# A nanobody against a dinitrogenase cofactor biosynthesis domain

We start with a 126-residue nanobody that rests its CDR2 and CDR3 loops against a dinitrogenase iron-molybdenum cofactor biosynthesis domain-containing protein from the FCB group.

Target: MKIAIPLVSGKLSSHFGHCDQFGIYEIEENKIVSTKMENPPGHEPGALPKWLKENSVTLVLAGGMGSRAQNLFESFGIHVSIGVPSWTPEEIVKAYLEDKLPIGDNICDH

Starting nanobody: EVQLLESGGGEVQPGGSLRLSCAASGFTVSLATMSWYRQAPGKQREWVSTISMTGRTHYAESVKGRFTISRDNAKNTLYLQMSSLRAEDTAVYYCAAAQRYTFAESFGKEELYDYWGQGTLVTVKP

This is the structural model for those sequences.
């Protein structure tokens, strides 16, 4: 499976729409087997989910995201989990794979 | 439209076994945190067991070693195998799914679960 994490200044972005990079992590047998940092495409509607699907991403770990955006990702076959703290992507993926990822301050909707 | 439909409840003697099932539709069980909760008459609903998206399993201390949570991704179904049943296990058992939140150290936080089934009654006879 591949996990994507939206980043601002090397940490998870608390607002999905304002990220500058994505960390993309390939997982096999609960281990990270590949990592890369990618610049997302332009800000056209639907461009991000399409691009992530083309990179074989199946899961996005995010701080906050509205229901409409979550449904759009789901329509591309990409699951979104929210409430992730603004840590480095390496810390996030490790904690996620160990079931130790805490609920961050972004769990509440606006 | 998401639905969770529990089945497999019933009456059993102390020391007996039951398997509860939760058939899911409208989402994929392997892409959610799936849990069992139970509520005995006159008590607050309590967490029983969780299986995470990574497949790791977690149990309340009161059921550890007696209950096993599992899932069948081909059937999109969650299970709870209960053995060595006791009178204090008598409760309505609920299936719950957390689809939109990351898995956290606090599996017993009911507010994190987006969807709930209607429950299935387990009665352990005295």

Numbering is sequential along each chain, with no antibody scheme. Every structure and outcome here is computed and awaits testing at the bench.

In CDR2, S52, T54 and H58 hydrogen-bond to target D99, R56 bonds to the backbone of target L97, and M53 leans on target L59. In CDR3, R100 and T102 pair backbones with target I82, on a strand. Binder Q99 and CDR1's L31 bond to target H79.

Each variant is made from the best design so far, the template, and compared with it.

## CDR3 and the target's strand

Our first variant combines T102Y and F103S in CDR3, and it is predicted to bind far better. Binder position 102 gives up its backbone bond to target I82, while S103 settles against target K100. The pose shifts, and binder Y101 leaves target I82 to bond with the backbones of target Y96 and K100. That repositioning may explain the gain, though we cannot credit either swap alone. This becomes the template.

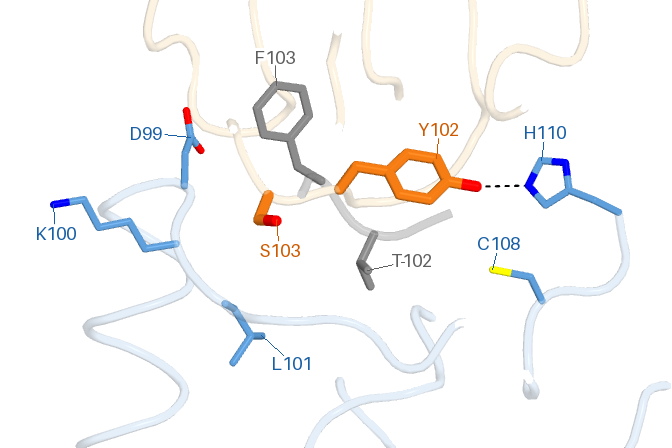
T102Y and F103S near target K100, L101 and H110, with the old binder overlaid on the new pose, old side chains gray, new ones orange and target residues blue. In every panel, a dashed line is a polar contact in that particular model; only those that persist from model to model count as bonds in the text.

## Around the end of the target's helix

Next, R56H in CDR2 comes with E111L in CDR3, and predicted affinity is lower. Histidine still touches target D99 but loses arginine's bond to the target L97 backbone and its contact with target E98. Binder position 111 loses only a glancing contact with target H110, so R56H is the likelier cause.

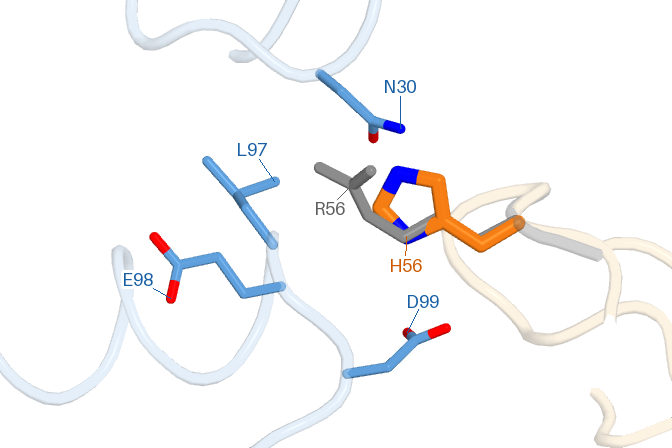
R56H beside target L97, E98 and D99.

R56K, on its own, is predicted to impair binding. Lysine keeps the positive charge and lies against target E98 and D99, but the bond to target L97 disappears, as does one from binder T54 to target N30. Charge alone seems insufficient: arginine's longer, branched end probably reaches a backbone oxygen that lysine and histidine miss.

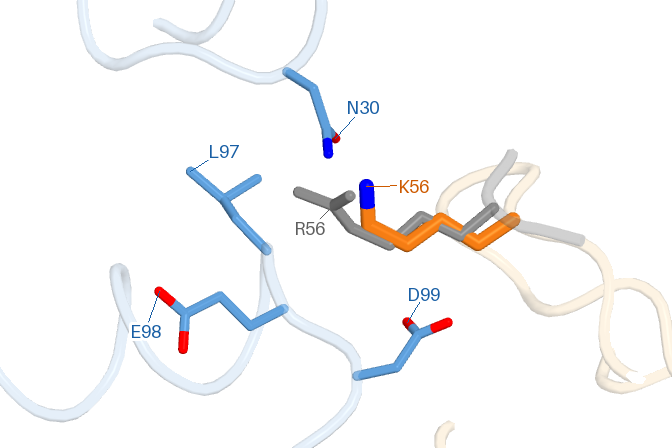
R56K with target N30, L97, E98 and D99.

The CDR3 swap F107H is predicted to be damaging. Either ring only grazes target D99, so the local contacts don't explain it. The effect may be indirect, since binder T54 loses touch with target L97 and binder Y101 loses its bond to target Y96.

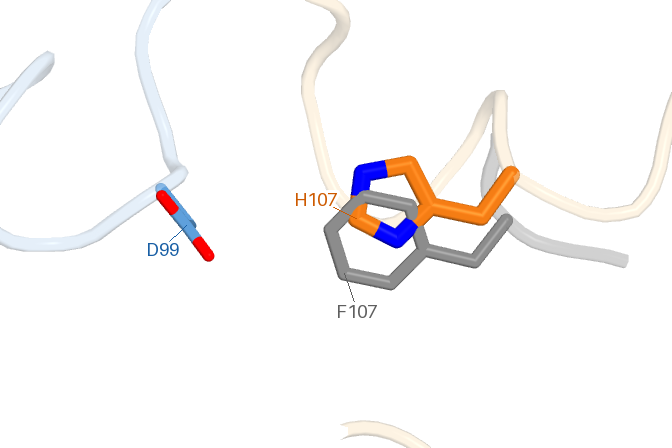
F107H next to target D99.

When R56H is paired with Y101F in CDR3, predicted affinity is far lower. This variant cannot be placed reliably, so we know only the template's contacts, where binder Y101 bonds to the backbones of target Y96, K100 and L101. Removing its hydroxyl plausibly adds to the cost of losing the arginine.

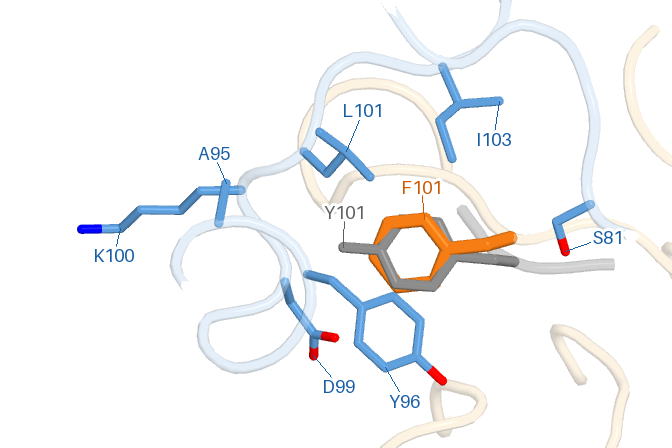
Y101F among target Y96, K100, L101 and I103.

## From the strand to the loop after the helix

R100S with F107W, both in CDR3, is predicted to bind much worse. Serine loses arginine's bond to the target I82 backbone, presumably for lack of reach. Tryptophan presses against target D99, while binder H58 loses its bond to that aspartate and binder Y101 its bond to target Y96. Either swap could be responsible.

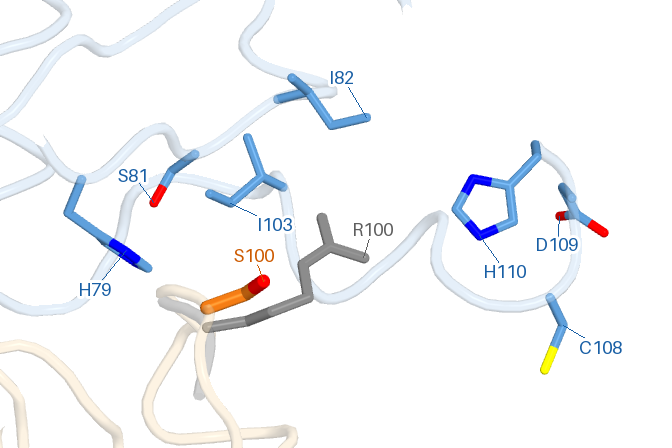
R100S facing target H79, S81 and I82.

Now take H58Y in CDR2 with S103P in CDR3, a pair predicted to improve binding. Tyrosine keeps the hydrogen bond to target D99 and also rests against it. Proline extends serine's contact with target K100 to the hydrophobic L101 and I103, and its ring may stiffen CDR3. These gains seem to outweigh the lost bond from binder Y101 to target Y96. We carry both swaps forward.

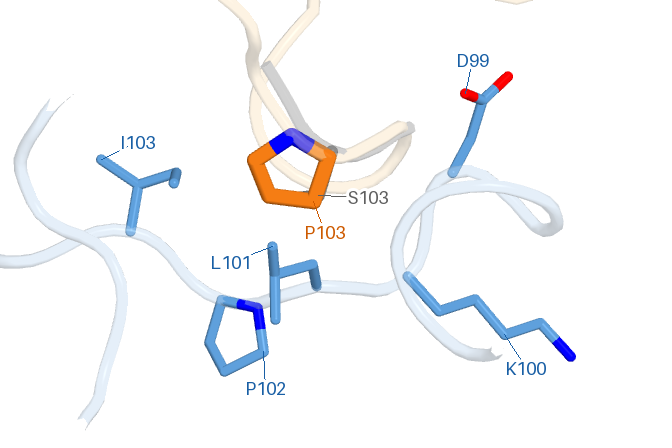
S103P alongside target K100, L101, P102 and I103.

Y101I with Y102L is predicted to be tolerated, with affinity about unchanged. Isoleucine loses the bonds to target K100 and L101, but keeps its backbone bond to target S81 and nestles among target L61, Y96 and L101. Leucine meets target I103, and binder R56 gains a salt bridge to target D99. The new contacts may offset the lost bonds. The template stays.

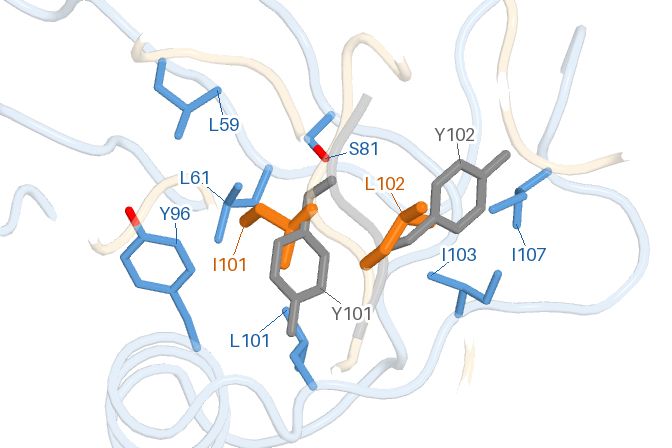
Y101I and Y102L amid target L61, S81, Y96, L101 and I103.

With Q99E and P103L in CDR3, the nanobody is predicted to bind worse. Binder position 99 loses its backbone bond to target H79, and leucine contacts target P102 in place of I103. Binder Y101 regains its bond to target Y96 but lets go of target S81. A looser hold on the strand may be the cost.

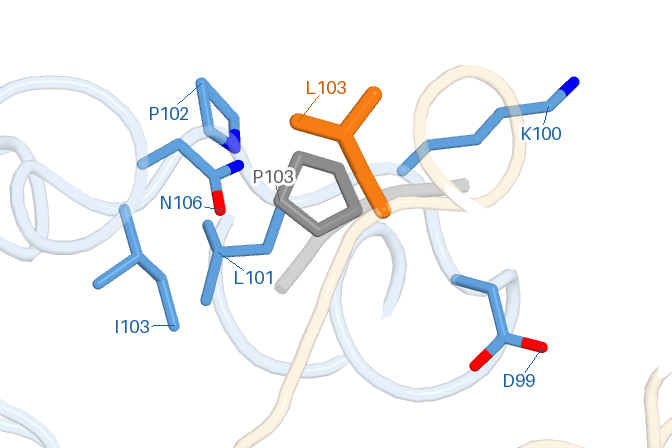
P103L beside target K100, L101, P102 and I103.

## Hydrophobic contacts at target L59 and I103

M53N in CDR2, together with L112D in CDR3, is predicted to impair binding severely. The short, polar asparagine leaves target L59 for Y96, and binder T54 loses its bond to target N30. Binder position 112 has no lasting contact before or after, which points toward the lost hydrophobic contact, although the added charge could also matter.

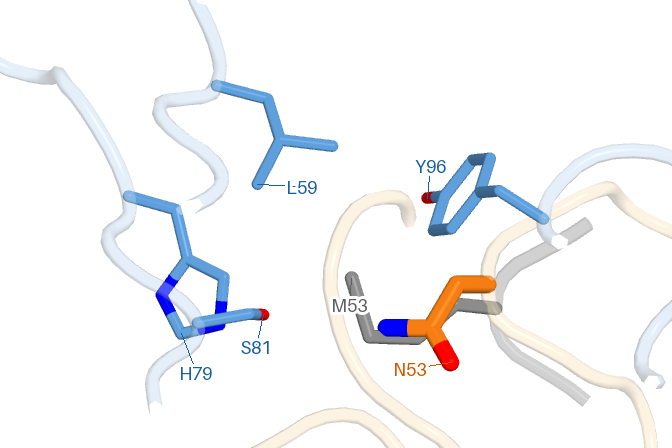
M53N near target L59, H79 and Y96.

Y102L alone leaves predicted affinity about the same. Neither side chain holds on to the target from this CDR3 position. Binder P103 loses contact with target K100 and L101, at no evident cost. We keep the template.

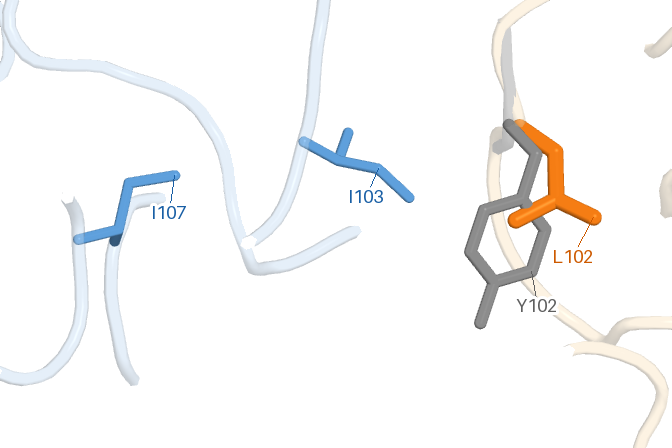
Y102L with target I103 and I107.

## The network around target D99

S52K in CDR2 plus A104R in CDR3 is predicted to be highly damaging. Lysine replaces serine's hydrogen bond to target D99 with a salt bridge, and binder R56 gains one too. Binder position 104 keeps its backbone pairing with that aspartate and adds a bond to target E98. Yet binder T54 loses its bonds to target N30 and D99 and its contact with target Y96. The longer side chains may disrupt a close fit that charge cannot replace.

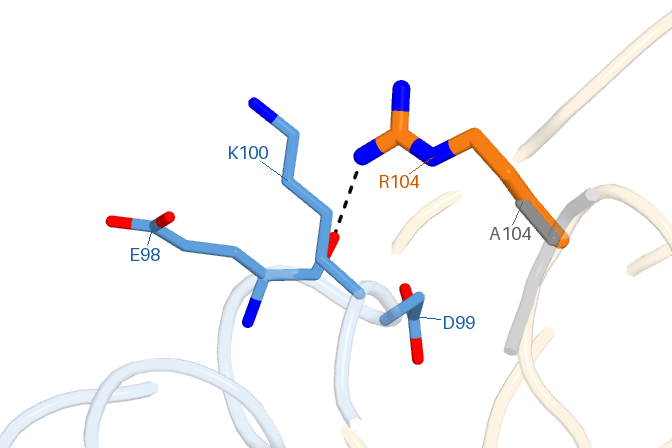
A104R beside target E98, D99 and K100.

Combining T54Y in CDR2 with Y101M in CDR3 gives much lower predicted affinity. No dependable pose emerges. Tyrosine may be too bulky for threonine's place against target Y96 and D99, and methionine lacks binder Y101's hydroxyl. Since a variant with isoleucine at 101 is tolerated, T54Y is the stronger suspect.

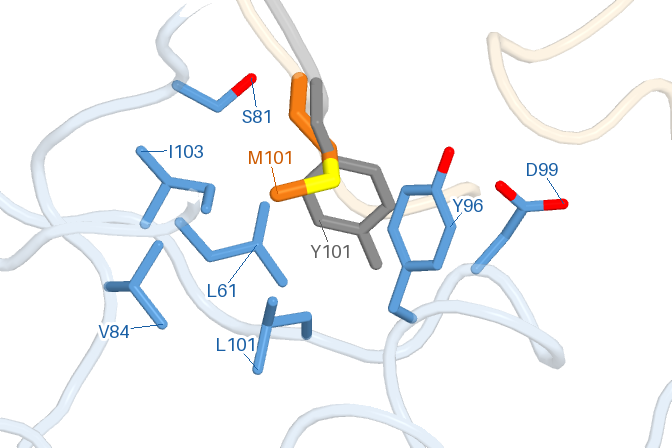
Y101M surrounded by target S81, Y96, L101 and I103.

S52R and Y58S, both in CDR2, yield a variant predicted to bind far worse. Its placement is too uncertain to show new contacts. Both original residues bond to target D99, and arginine may be too long for that job and serine too short.

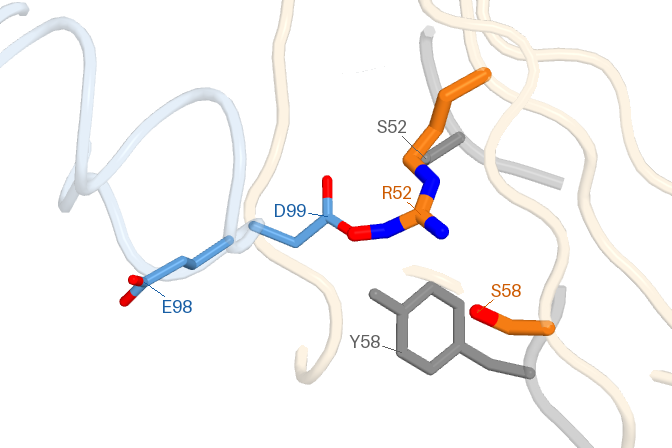
S52R and Y58S near target E98 and D99.

## The middle of CDR3

Y102W, a single swap, is predicted to be advantageous. Where tyrosine makes no consistent contact, tryptophan lies against target I103. Leucine reaches that residue in just one of its two variants, neither with a net gain, so the broad indole ring probably covers this hydrophobic spot better. This is our new template.

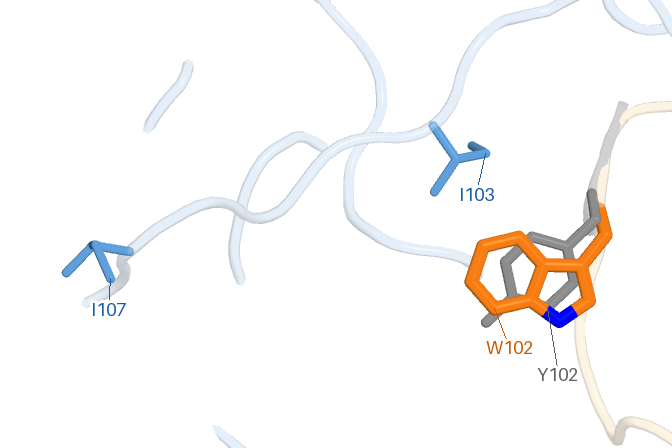
Y102W beside target I103 and I107.

For R100H with P103F, predicted affinity is far lower. Histidine loses the bond to the target I82 backbone and merely brushes target H79. Phenylalanine trades target L101 for P102, and binder Y101 loses its bond to target S81. That bond also vanishes in the variant carrying P103L, suggesting that proline helps position CDR3 against the strand.

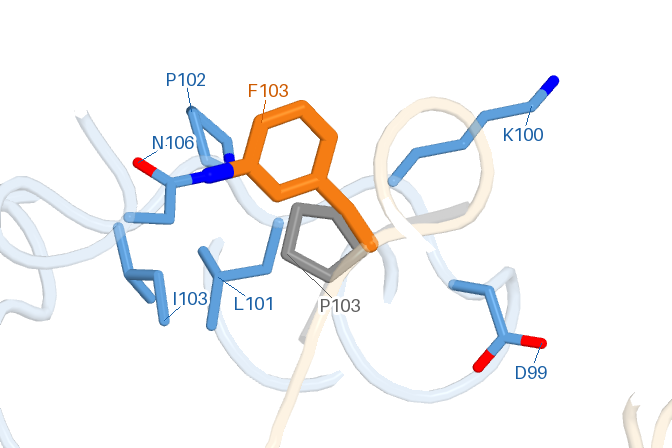
P103F along target K100, L101, P102 and I103.

## CDR2 beside target L59

The swap M53E is predicted to impair binding. Glutamate leaves target L59 to touch and hydrogen-bond with target Y96. Asparagine makes a similar move, so this position seems to suit a hydrophobic side chain, whose contact a new hydrogen bond does not make up for.

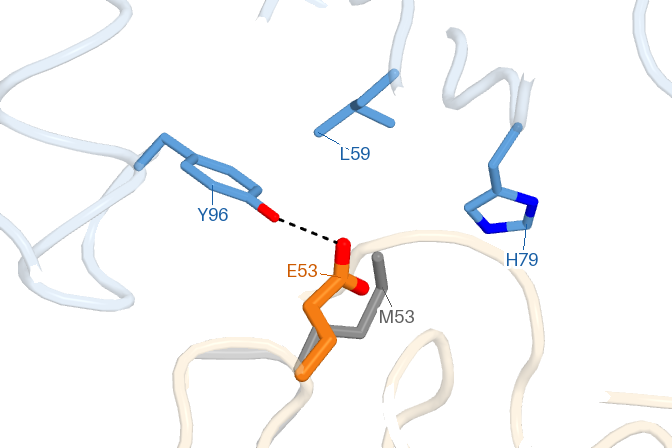
M53E with target L59, H79 and Y96.

## The whole interface

The best design overall is the Y102W template. It differs from the start by H58Y, T102W and F103P, is predicted to bind far better, and has a confidently modelled interface.

Final nanobody: EVQLLESGGGEVQPGGSLRLSCAASGFTVSLATMSWYRQAPGKQREWVSTISMTGRTYYAESVKGRFTISRDNAKNTLYLQMSSLRAEDTAVYYCAAAQRYWPAESFGKEELYDYWGQGTLVTVKP

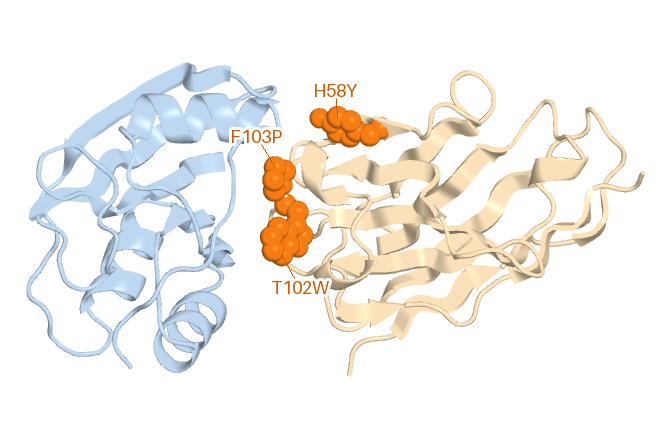
The final complex, with the target pale blue, the binder pale orange and the side chains changed by H58Y, T102W and F103P as orange spheres.

So what does this target want? In CDR2, the predictions favor hydrogen bonds around target D99, from small hydroxyl side chains at 52 and 54 and tyrosine at 58. They also favor arginine at 56 for the helix end and hydrophobic methionine at 53 for target L59.

In CDR3, they favor arginine at 100 reaching the strand backbone, tryptophan at 102 on target I103, and proline at 103 along the target's loop, followed by A104's backbone bond to target D99. Binder position 101 suits tyrosine, though isoleucine is tolerated alongside L102.

The predictions argue against polar residues at binder position 53, shorter ones at 56 and histidine at 107. Bulk at 52, 54 or 103 and shorter side chains at 100 also look best avoided, though that evidence comes only from paired swaps.